# Substitutions in a minibinder against nucleoid-associated protein DEF61_05395

The target is nucleoid-associated protein DEF61_05395, from Bacillota.

Target sequence: MNQMQQMLMQAQKMQRELKKAHEQLEKEEFKVSKSGMVEITMLGSRVLKSISIDKDALEADNKEMLEESISLAINEAIEKINKANDEIETKITGQQGMLF

Starting binder sequence: MSLAELQRIFRQLKQVLADFIVTLKAIQRRHRQYLAIRLADEGVAPGEARRQLQEFSRAARQQVADAEEGIERRFREFEAEEEELKRQ

Here is the predicted structure of the unmutated complex.
């Protein structure tokens, strides 16, 4: 009886911790800058929040460089989010051994 | 503890642990996708990438099977406690 209640409480705690960590990750800002020309801000939910371009980079001759820098910045932000998500999954996997 | 209270807690525990298994499988599915992308980005040969993904899947299935076996063992213990309480 106490063992069943304790197991239920522990399982519910682990579920709350996973949900909380994922919700916090979805709101976390990941900022990436490229070449001093571009800074993008992406949320952990992978929503692109903003792109900031230095005004000195807004010249016609810079079009392709800007496009490439933005793409690289976005890809790097996604990689950072993926790494953070992997860390959450590793934590949950370790906690499974404590239940069973 | 009353029989009714034990049965309520047991029902809640069954639901929570079923949800945990579903969540674990979803996390494993996403992790396998991340592995596939990383192996492609690193230029790993297709045969070796397939081998690593298959090993990941095998380990993941074993992890779920172990968790389910542990849950089942615990449930049998709780069922025995339930039957004992019914005799009282």
């Amino acid at each position: 009886m106490n063992q069943m209640q304790q197991m239920l409480m522990q399982a519910q705690k682990m579920q709350r911790e996973l949900k909380k960590a994922h919700e916090q990750l979805e709101k976390e800002e990941f900022k990436v800058s490229k070449s001093g020309m571009v800074e993008i801000t992406m949320l952990g939910s992978r929503v692109l929040k903003s792109i900031s371009i230095d005004k000195d980079a807004l010249e016609a001759d810079n079009k392709e460089m800007l496009e490439e820098s933005i793409s690289l910045a976005i890809n790097e932000a996604i990689e950072k989010i993926n790494k953070a998500n992997d860390e959450i999954e590793t934590k949950i996997t370790g906690q499974q051994g404590m239940l069973f | 503890m009353s029989l009714a209270e034990l049965q309520r807690i047991f029902r809640q525990l069954k639901q929570v642990l079923a949800d945990f298994i579903v969540t674990l499988k979803a996390i494993q599915r996403r992790h396998r996708q991340y592995l596939a992308i990383r192996l492609a980005d690193e230029g790993v040969a297709p045969g070796e990438a397939r081998r690593q993904l298959q090993e990941f899947s095998r380990a993941a299935r074993q992890q779920v099977a172990d968790a389910e076996e542990g849950i089942e063992r615990r449930f049998r213990e709780f069922e025995a406690e339930e039957e004992e309480l019914k005799r009282q």

Every structure here is a computed model, and every binding outcome is a prediction from those models rather than a measurement.

## The binder's N-terminus and first helix

Round 1 tests M1Y+I9N. The binder's Met1, in a loop, rests against the target's Met1 and Gln5, while Ile9, in the first helix, meets target Met4, Gln5 and Leu8. The pair yields a binder predicted to be about equivalent to the start, which remains the parent sequence. Tyr1 hydrogen-bonds to target Asn2, but Asn9 only grazes its neighbours and binder Phe20 loses target Phe100. Gains and losses may cancel.

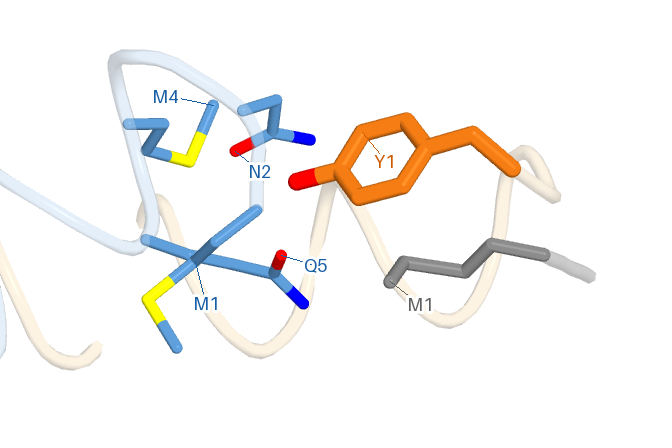
M1Y, with the old side chain in gray, the new one in orange, and target Met1, Asn2, Met4 and Gln5 in blue. These views use one predicted model apiece and draw its polar contacts as dashes; the text counts only contacts that most of the models share.

Round 2 tests V16A+R38N+D41R+R73K. In the first helix, Val16 touches target Ala11 and Gln15, while Arg38 and Asp41 have no steady partner. Arg73, in the second helix, brushes target Phe100. The set is predicted to be strongly affinity-enhancing, and the variant becomes the parent sequence.

Arg41 forms a salt bridge with target Glu79, while Ala16, Asn38 and Lys73 make little or no contact. Hydrogen bonds also appear from binder Thr23, His31 and Tyr34 to target Gln15, Glu89 and Arg46, respectively. The charge reversal plausibly helps, and the smaller Ala16 may let the helix settle closer, but no substitution can be credited alone.

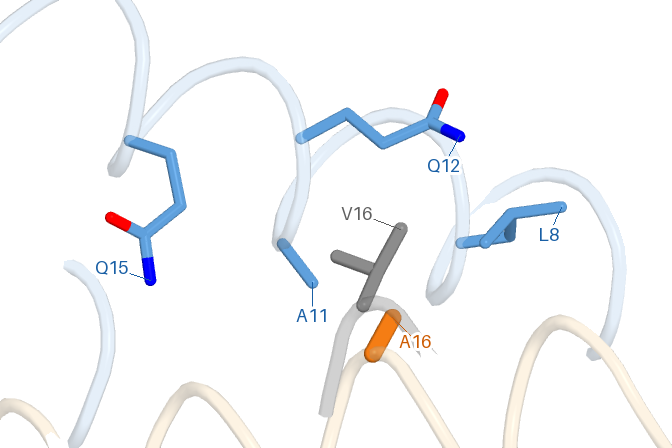
V16A beside target Leu8, Ala11, Gln12 and Gln15.

## The edge near target Gln3

Round 3 tests E77R, at a second-helix glutamate with no lasting target contact. What E77R does, basically, is sharply reduce predicted binding, so Glu77 stays. Arg77 only skims target Gln3, and binder Glu42 is no longer close to the like-charged target Glu79, which should if anything help. The contacts do not explain this loss.

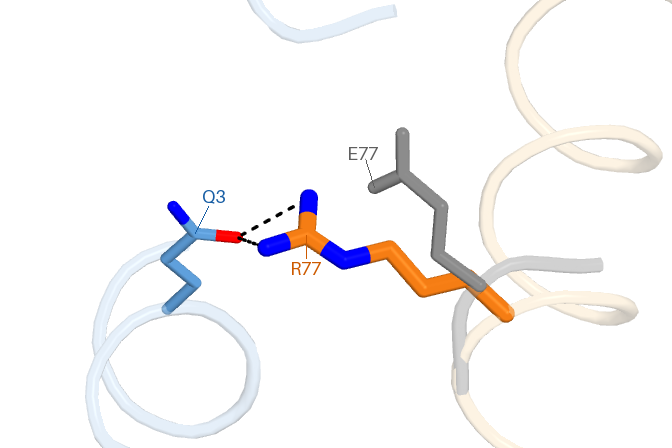
E77R near target Gln3.

## The acidic stretch around target Asp86 and Glu89

Round 4 tests Y34H. In the binder's first helix, Tyr34 hydrogen-bonds to target Arg46 and lies against Asn82 and Asp86. Under Y34H, modelled affinity goes up, and the substitution joins the parent sequence. His34 still meets target Asn82 and Asp86, but its hydrogen bond goes to Asp86. The smaller ring probably places a donor where this carboxylate can use it.

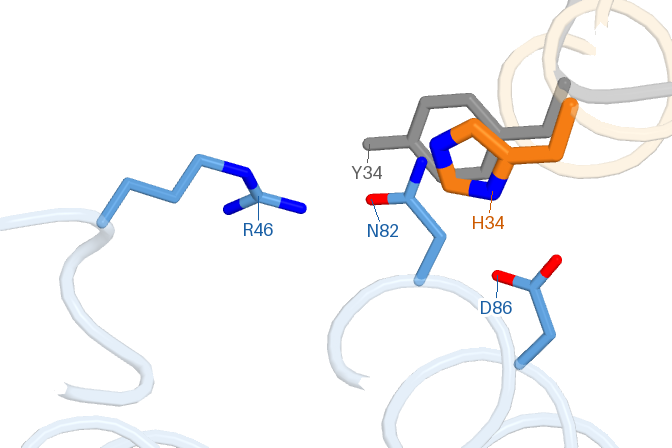
Y34H among target Arg46, Asn82 and Asp86.

Round 5 tests I27T on the same helix, where Ile27 contacts target Leu18 and Glu89. Introduced into this binder, I27T is a setback for predicted binding and is dropped. Thr27 keeps target Glu89 but loses Leu18. Despite the acidic neighbour, this position seems to need a hydrophobic side chain long enough to reach the leucine.

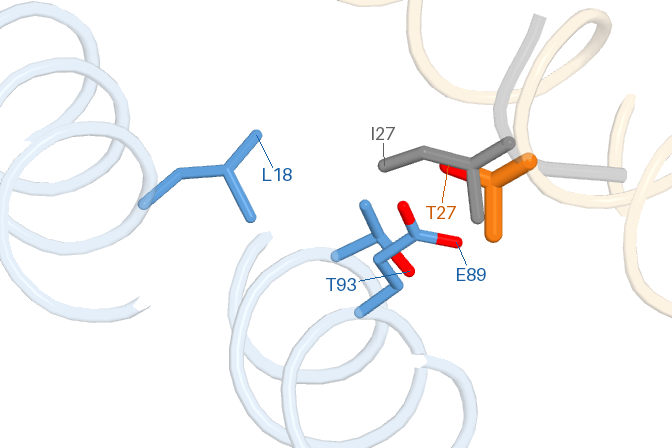
I27T with target Leu18, Glu89 and Thr93.

## Around target Met4 and Met7

Round 6 tests L6E+I9V+H34M+R74V. Binder Leu6 and Ile9 sit against target Met4, with Ile9 also reaching Gln5, and His34 bonds to target Asp86. From the second helix, Arg74 hydrogen-bonds to target Gln3 and touches Met7. The combination yields a far looser binder in the prediction, so the parent sequence stands.

The model cannot place this variant reliably on the target, leaving no new contacts to read. A charge beside target Met4 and the loss of the histidine's hydrogen bond are both plausible costs, but they cannot be separated.

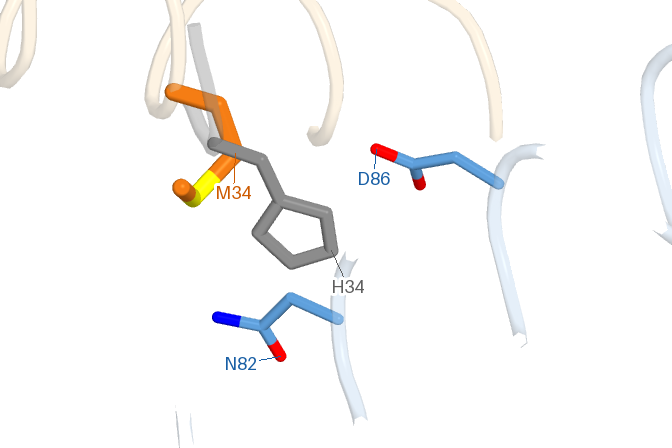
H34M beside target Asn82 and Asp86.

Round 7 tests L6H+R74N, replacing the leucine that lies on target Met4 and the arginine that engages target Gln3 and Met7. The computed effect is affinity-enhancing, and both substitutions enter the parent sequence. His6 retains target Met4, and Asn74 retains Met7 without the bond to Gln3. Binder Phe20 loses target Gln96, and binder Ile71 loses target Phe100. These contacts do not account for the gain, though they suggest the Gln3 bond is dispensable.

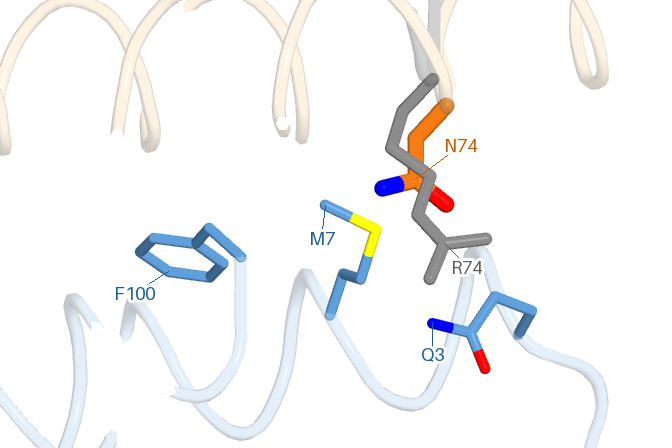
R74N with target Gln3, Met7 and Phe100.

Round 8 tests F78M in the second helix, where Phe78 covers target Gln3, Met4 and Met7. What F78M does is reduce expected binding, and it is not kept. Met78 reaches only target Met4. Binder Phe20 and Ile71 regain target Gln96 and Phe100, respectively, without making up the difference. A broad, rigid ring probably spans this patch better than a thin, flexible chain.

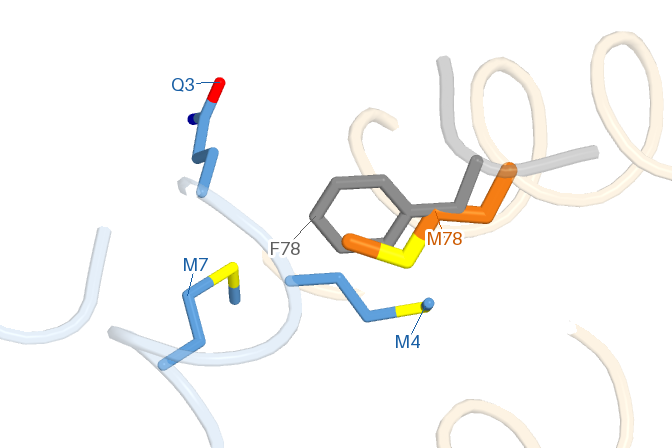
F78M against target Gln3, Met4 and Met7.

## The region around target Phe100 and its flanks

Round 9 tests H6F+I9R+F20M+N74H. In the parent sequence, His6 touches target Met4, Ile9 touches Met4 and Gln5, Phe20 touches Met14 and Phe100, and Asn74 touches Met7. Under these substitutions, predicted affinity holds about steady, and none is carried forward.

Phe6 and Met20 keep the old partners, with Met20 adding target Ala11. His74 gains a hydrogen bond to target Gln3, while Arg9 only brushes Met4. Preserved hydrophobic contact may be why so much change has so little effect.

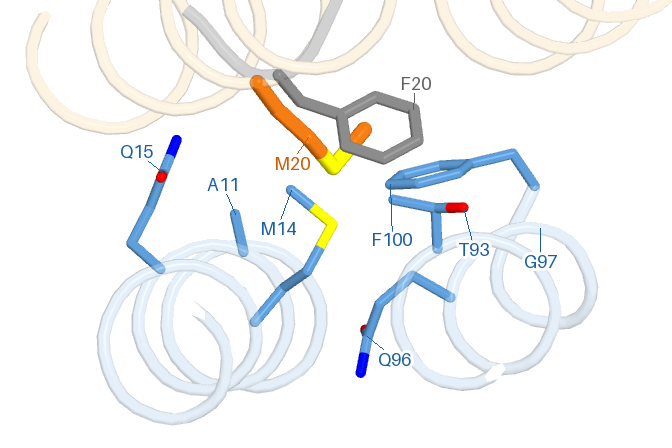
F20M amid target residues including Ala11, Met14, Gln96 and Phe100.

Round 10 tests L17K, at a first-helix leucine that leans on target Phe100. Introduced into this binder, L17K is a neutral change for modelled binding, so Leu17 stays. Lys17 has no steady partner, and binder Leu24 loses target Thr93. Meanwhile, binder Ile71 picks up target Phe100 and binder His34 gains a hydrogen bond to target Asn82, which may compensate.

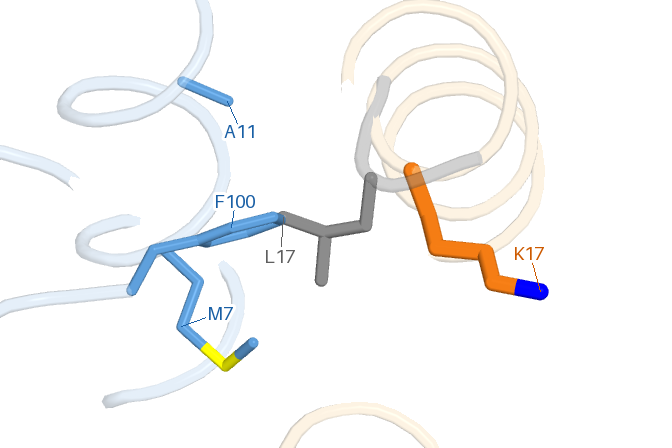
L17K near target Met7, Ala11 and Phe100.

Round 11 tests H34N+N74S, on opposite flanks of this region. Binder His34 contacts target Asn82 and bonds to Asp86, while Asn74 rests on target Met7. The pair yields a binder predicted to match the parent sequence, which is retained. Asn34 preserves the Asp86 hydrogen bond and Ser74 still reaches Met7, although binder Leu17 and Phe20 trade target Phe100 for other neighbours. An amide can apparently stand in for histidine as the donor.

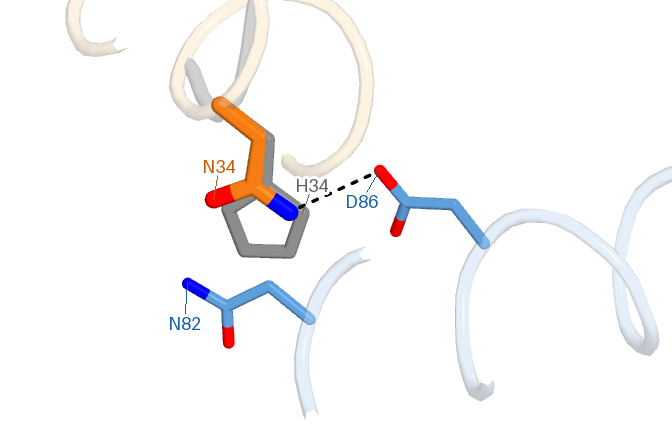
H34N facing target Asn82 and Asp86.

Round 12 tests A16W+I27K in the first helix. Ala16 only lightly meets target Leu8 and Ala11, while Ile27 lies against target Leu18 and Glu89. The pair is computed to be strongly affinity-reducing and is discarded.

Trp16 contacts target Ala11, Gln15 and Gln96, but Lys27 loses Leu18. Binder Phe20 and Leu24 also part from target Met14 and Thr93, respectively. The bulky indole may wedge the helices apart, and lysine, like threonine earlier, seems a poor partner for target Leu18. Each substitution's share of the loss is unknown.

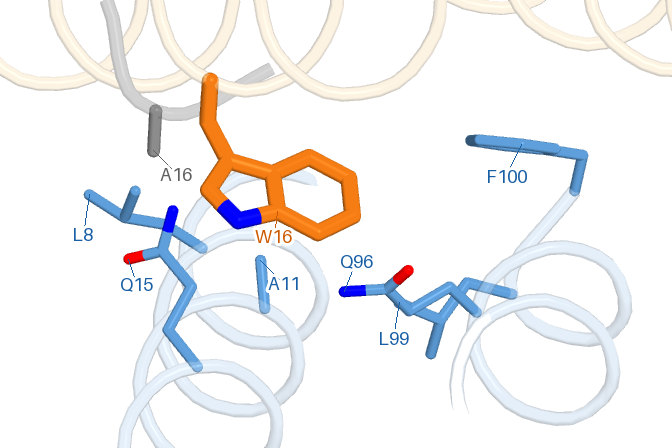
A16W among target residues including Ala11, Gln15 and Gln96.

Round 13 tests I71S, at a second-helix position with no stable target contact in the parent sequence. What I71S does, basically, is leave predicted binding as it was, so Ile71 remains. Ser71 grazes target Phe100, and binder Phe20 adds target Thr93 and Gln96. The isoleucine's bulk appears to contribute little to the interface.

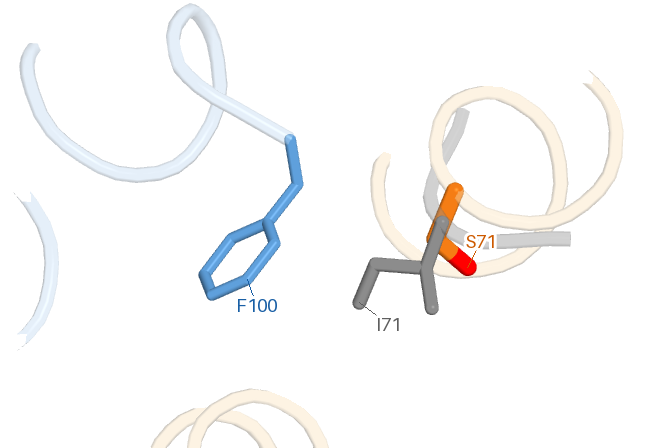
I71S near target Phe100.

## The first helix along target Gln5 and Met14

Round 14 tests I9S, where the binder's isoleucine adjoins target Met4 and Gln5. Under I9S, computed affinity holds roughly steady, and the parent sequence is unchanged. Ser9 keeps Met4 and gives up Gln5. Because this substitution comes alone, it is good evidence that position 9 does not need a large hydrophobic group.

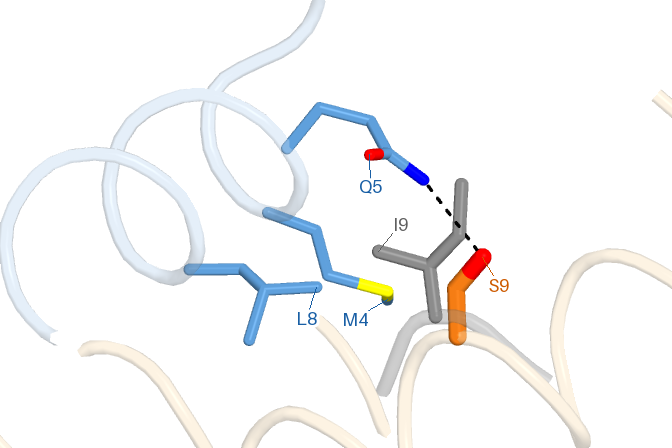
I9S beside target Met4, Gln5 and Leu8.

Round 15 tests I9F+F20L, changing that same isoleucine and the ring that meets target Met14 and Phe100. Introduced together, they are a neutral change for expected binding, and neither is adopted. Phe9 touches target Met4 and Gln5, while Leu20 keeps Met14 and Phe100 and adds Ala11 and Gln15. As with methionine earlier, a nonaromatic hydrophobic side chain seems adequate at binder position 20.

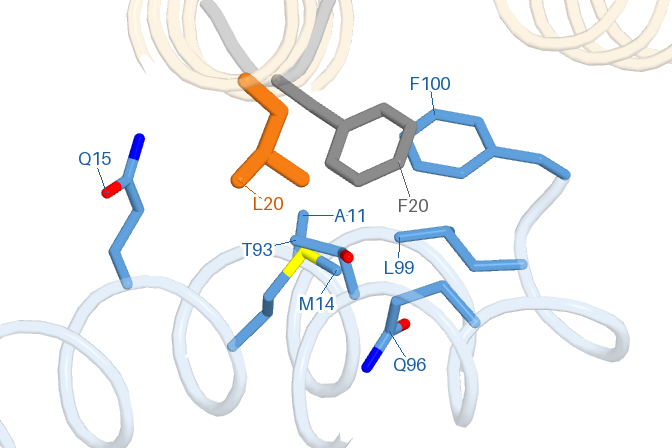
F20L with target residues including Ala11, Met14, Gln15 and Phe100.

Round 16 tests F20Y, adding a hydroxyl to the binder ring beside target Met14 and Phe100. F20Y yields a binder modelled as about equivalent to the parent sequence, so Phe20 stays. Tyr20 holds both partners and also reaches target Gln96. The site appears to have room for the hydroxyl without rewarding it.

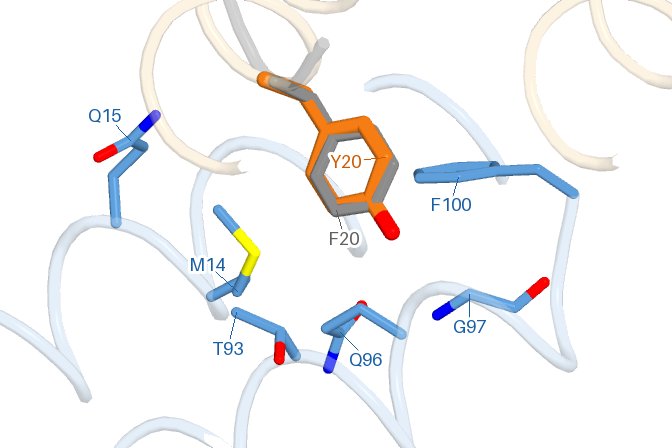
F20Y amid target residues including Met14, Gln96 and Phe100.

## Both helices at the target's N-terminus

Round 17 tests M1W+H6L+N74Y+F78L. Binder Met1 skims target Asn2, Met4 and Gln5. His6 meets target Met4, Asn74 meets Met7, and Phe78 spans Gln3, Met4 and Met7. The set is predicted to be strongly affinity-reducing and is not carried forward.

Trp1 settles against target Met1 and Gln5, and Tyr74 keeps Met7. However, Leu6 has no steady contact and Leu78 reaches only target Met4. The reduced coverage echoes F78M, making loss of that ring a likely contributor, although the other substitutions may add to the cost.

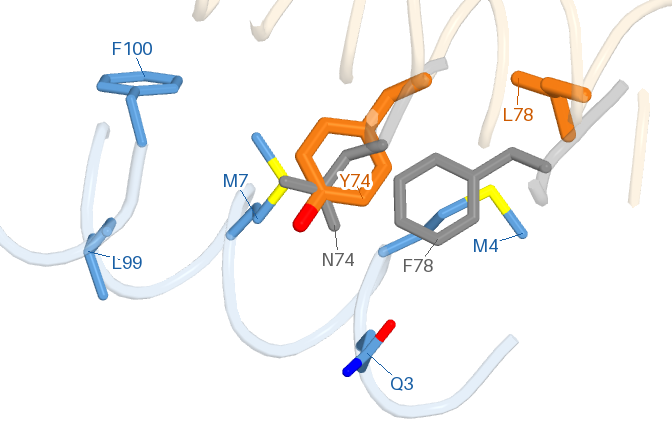
N74Y+F78L with target Gln3, Met4, Met7, Leu99 and Phe100.

## The whole interface

The best design overall is the parent sequence from round 7. It carries L6H+V16A+Y34H+R38N+D41R+R73K+R74N and is predicted to bind far better than the start, with a confidently modelled interface.

Final binder sequence: MSLAEHQRIFRQLKQALADFIVTLKAIQRRHRQHLAINLAREGVAPGEARRQLQEFSRAARQQVADAEEGIEKNFREFEAEEEELKRQ

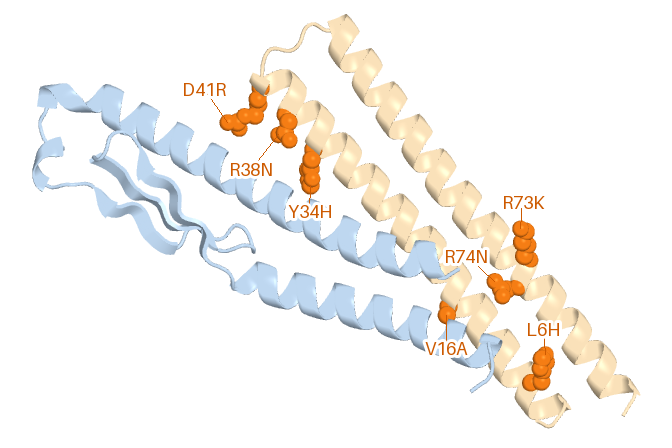
The final complex, with the target in pale blue, the binder in pale orange, and side chains that differ from the start as orange spheres.

The predictions favor a binder that covers the target's Met4, Met7 and Leu8 with hydrophobic side chains, here Phe10, Leu13 and Phe78, with an aromatic ring preferred at 78. Farther along, they favor isoleucine at binder position 27 to reach target Leu18. Position 20 meets target Met14 and Phe100 with a sizeable, mostly nonpolar group whose exact shape seems to matter little.

Along the target's acidic stretch, the favored design supplies positive charges and hydrogen-bond donors. Binder Arg41 pairs with target Glu79, Arg30 and His31 engage Glu89, and a compact donor such as His34 bonds to Asp86. Binder Thr23 adds a hydrogen bond to target Gln15. Arg41, the small Ala16, His6 and Asn74 are favored only as members of combinations, while binder positions 9, 17 and 71 tolerate change.

The predictions argue against giving up the ring at binder position 78, making position 27 polar, or placing arginine at 77. Bulk at 16 and a negative charge at 6 also call for caution, though that evidence comes only from combined substitutions.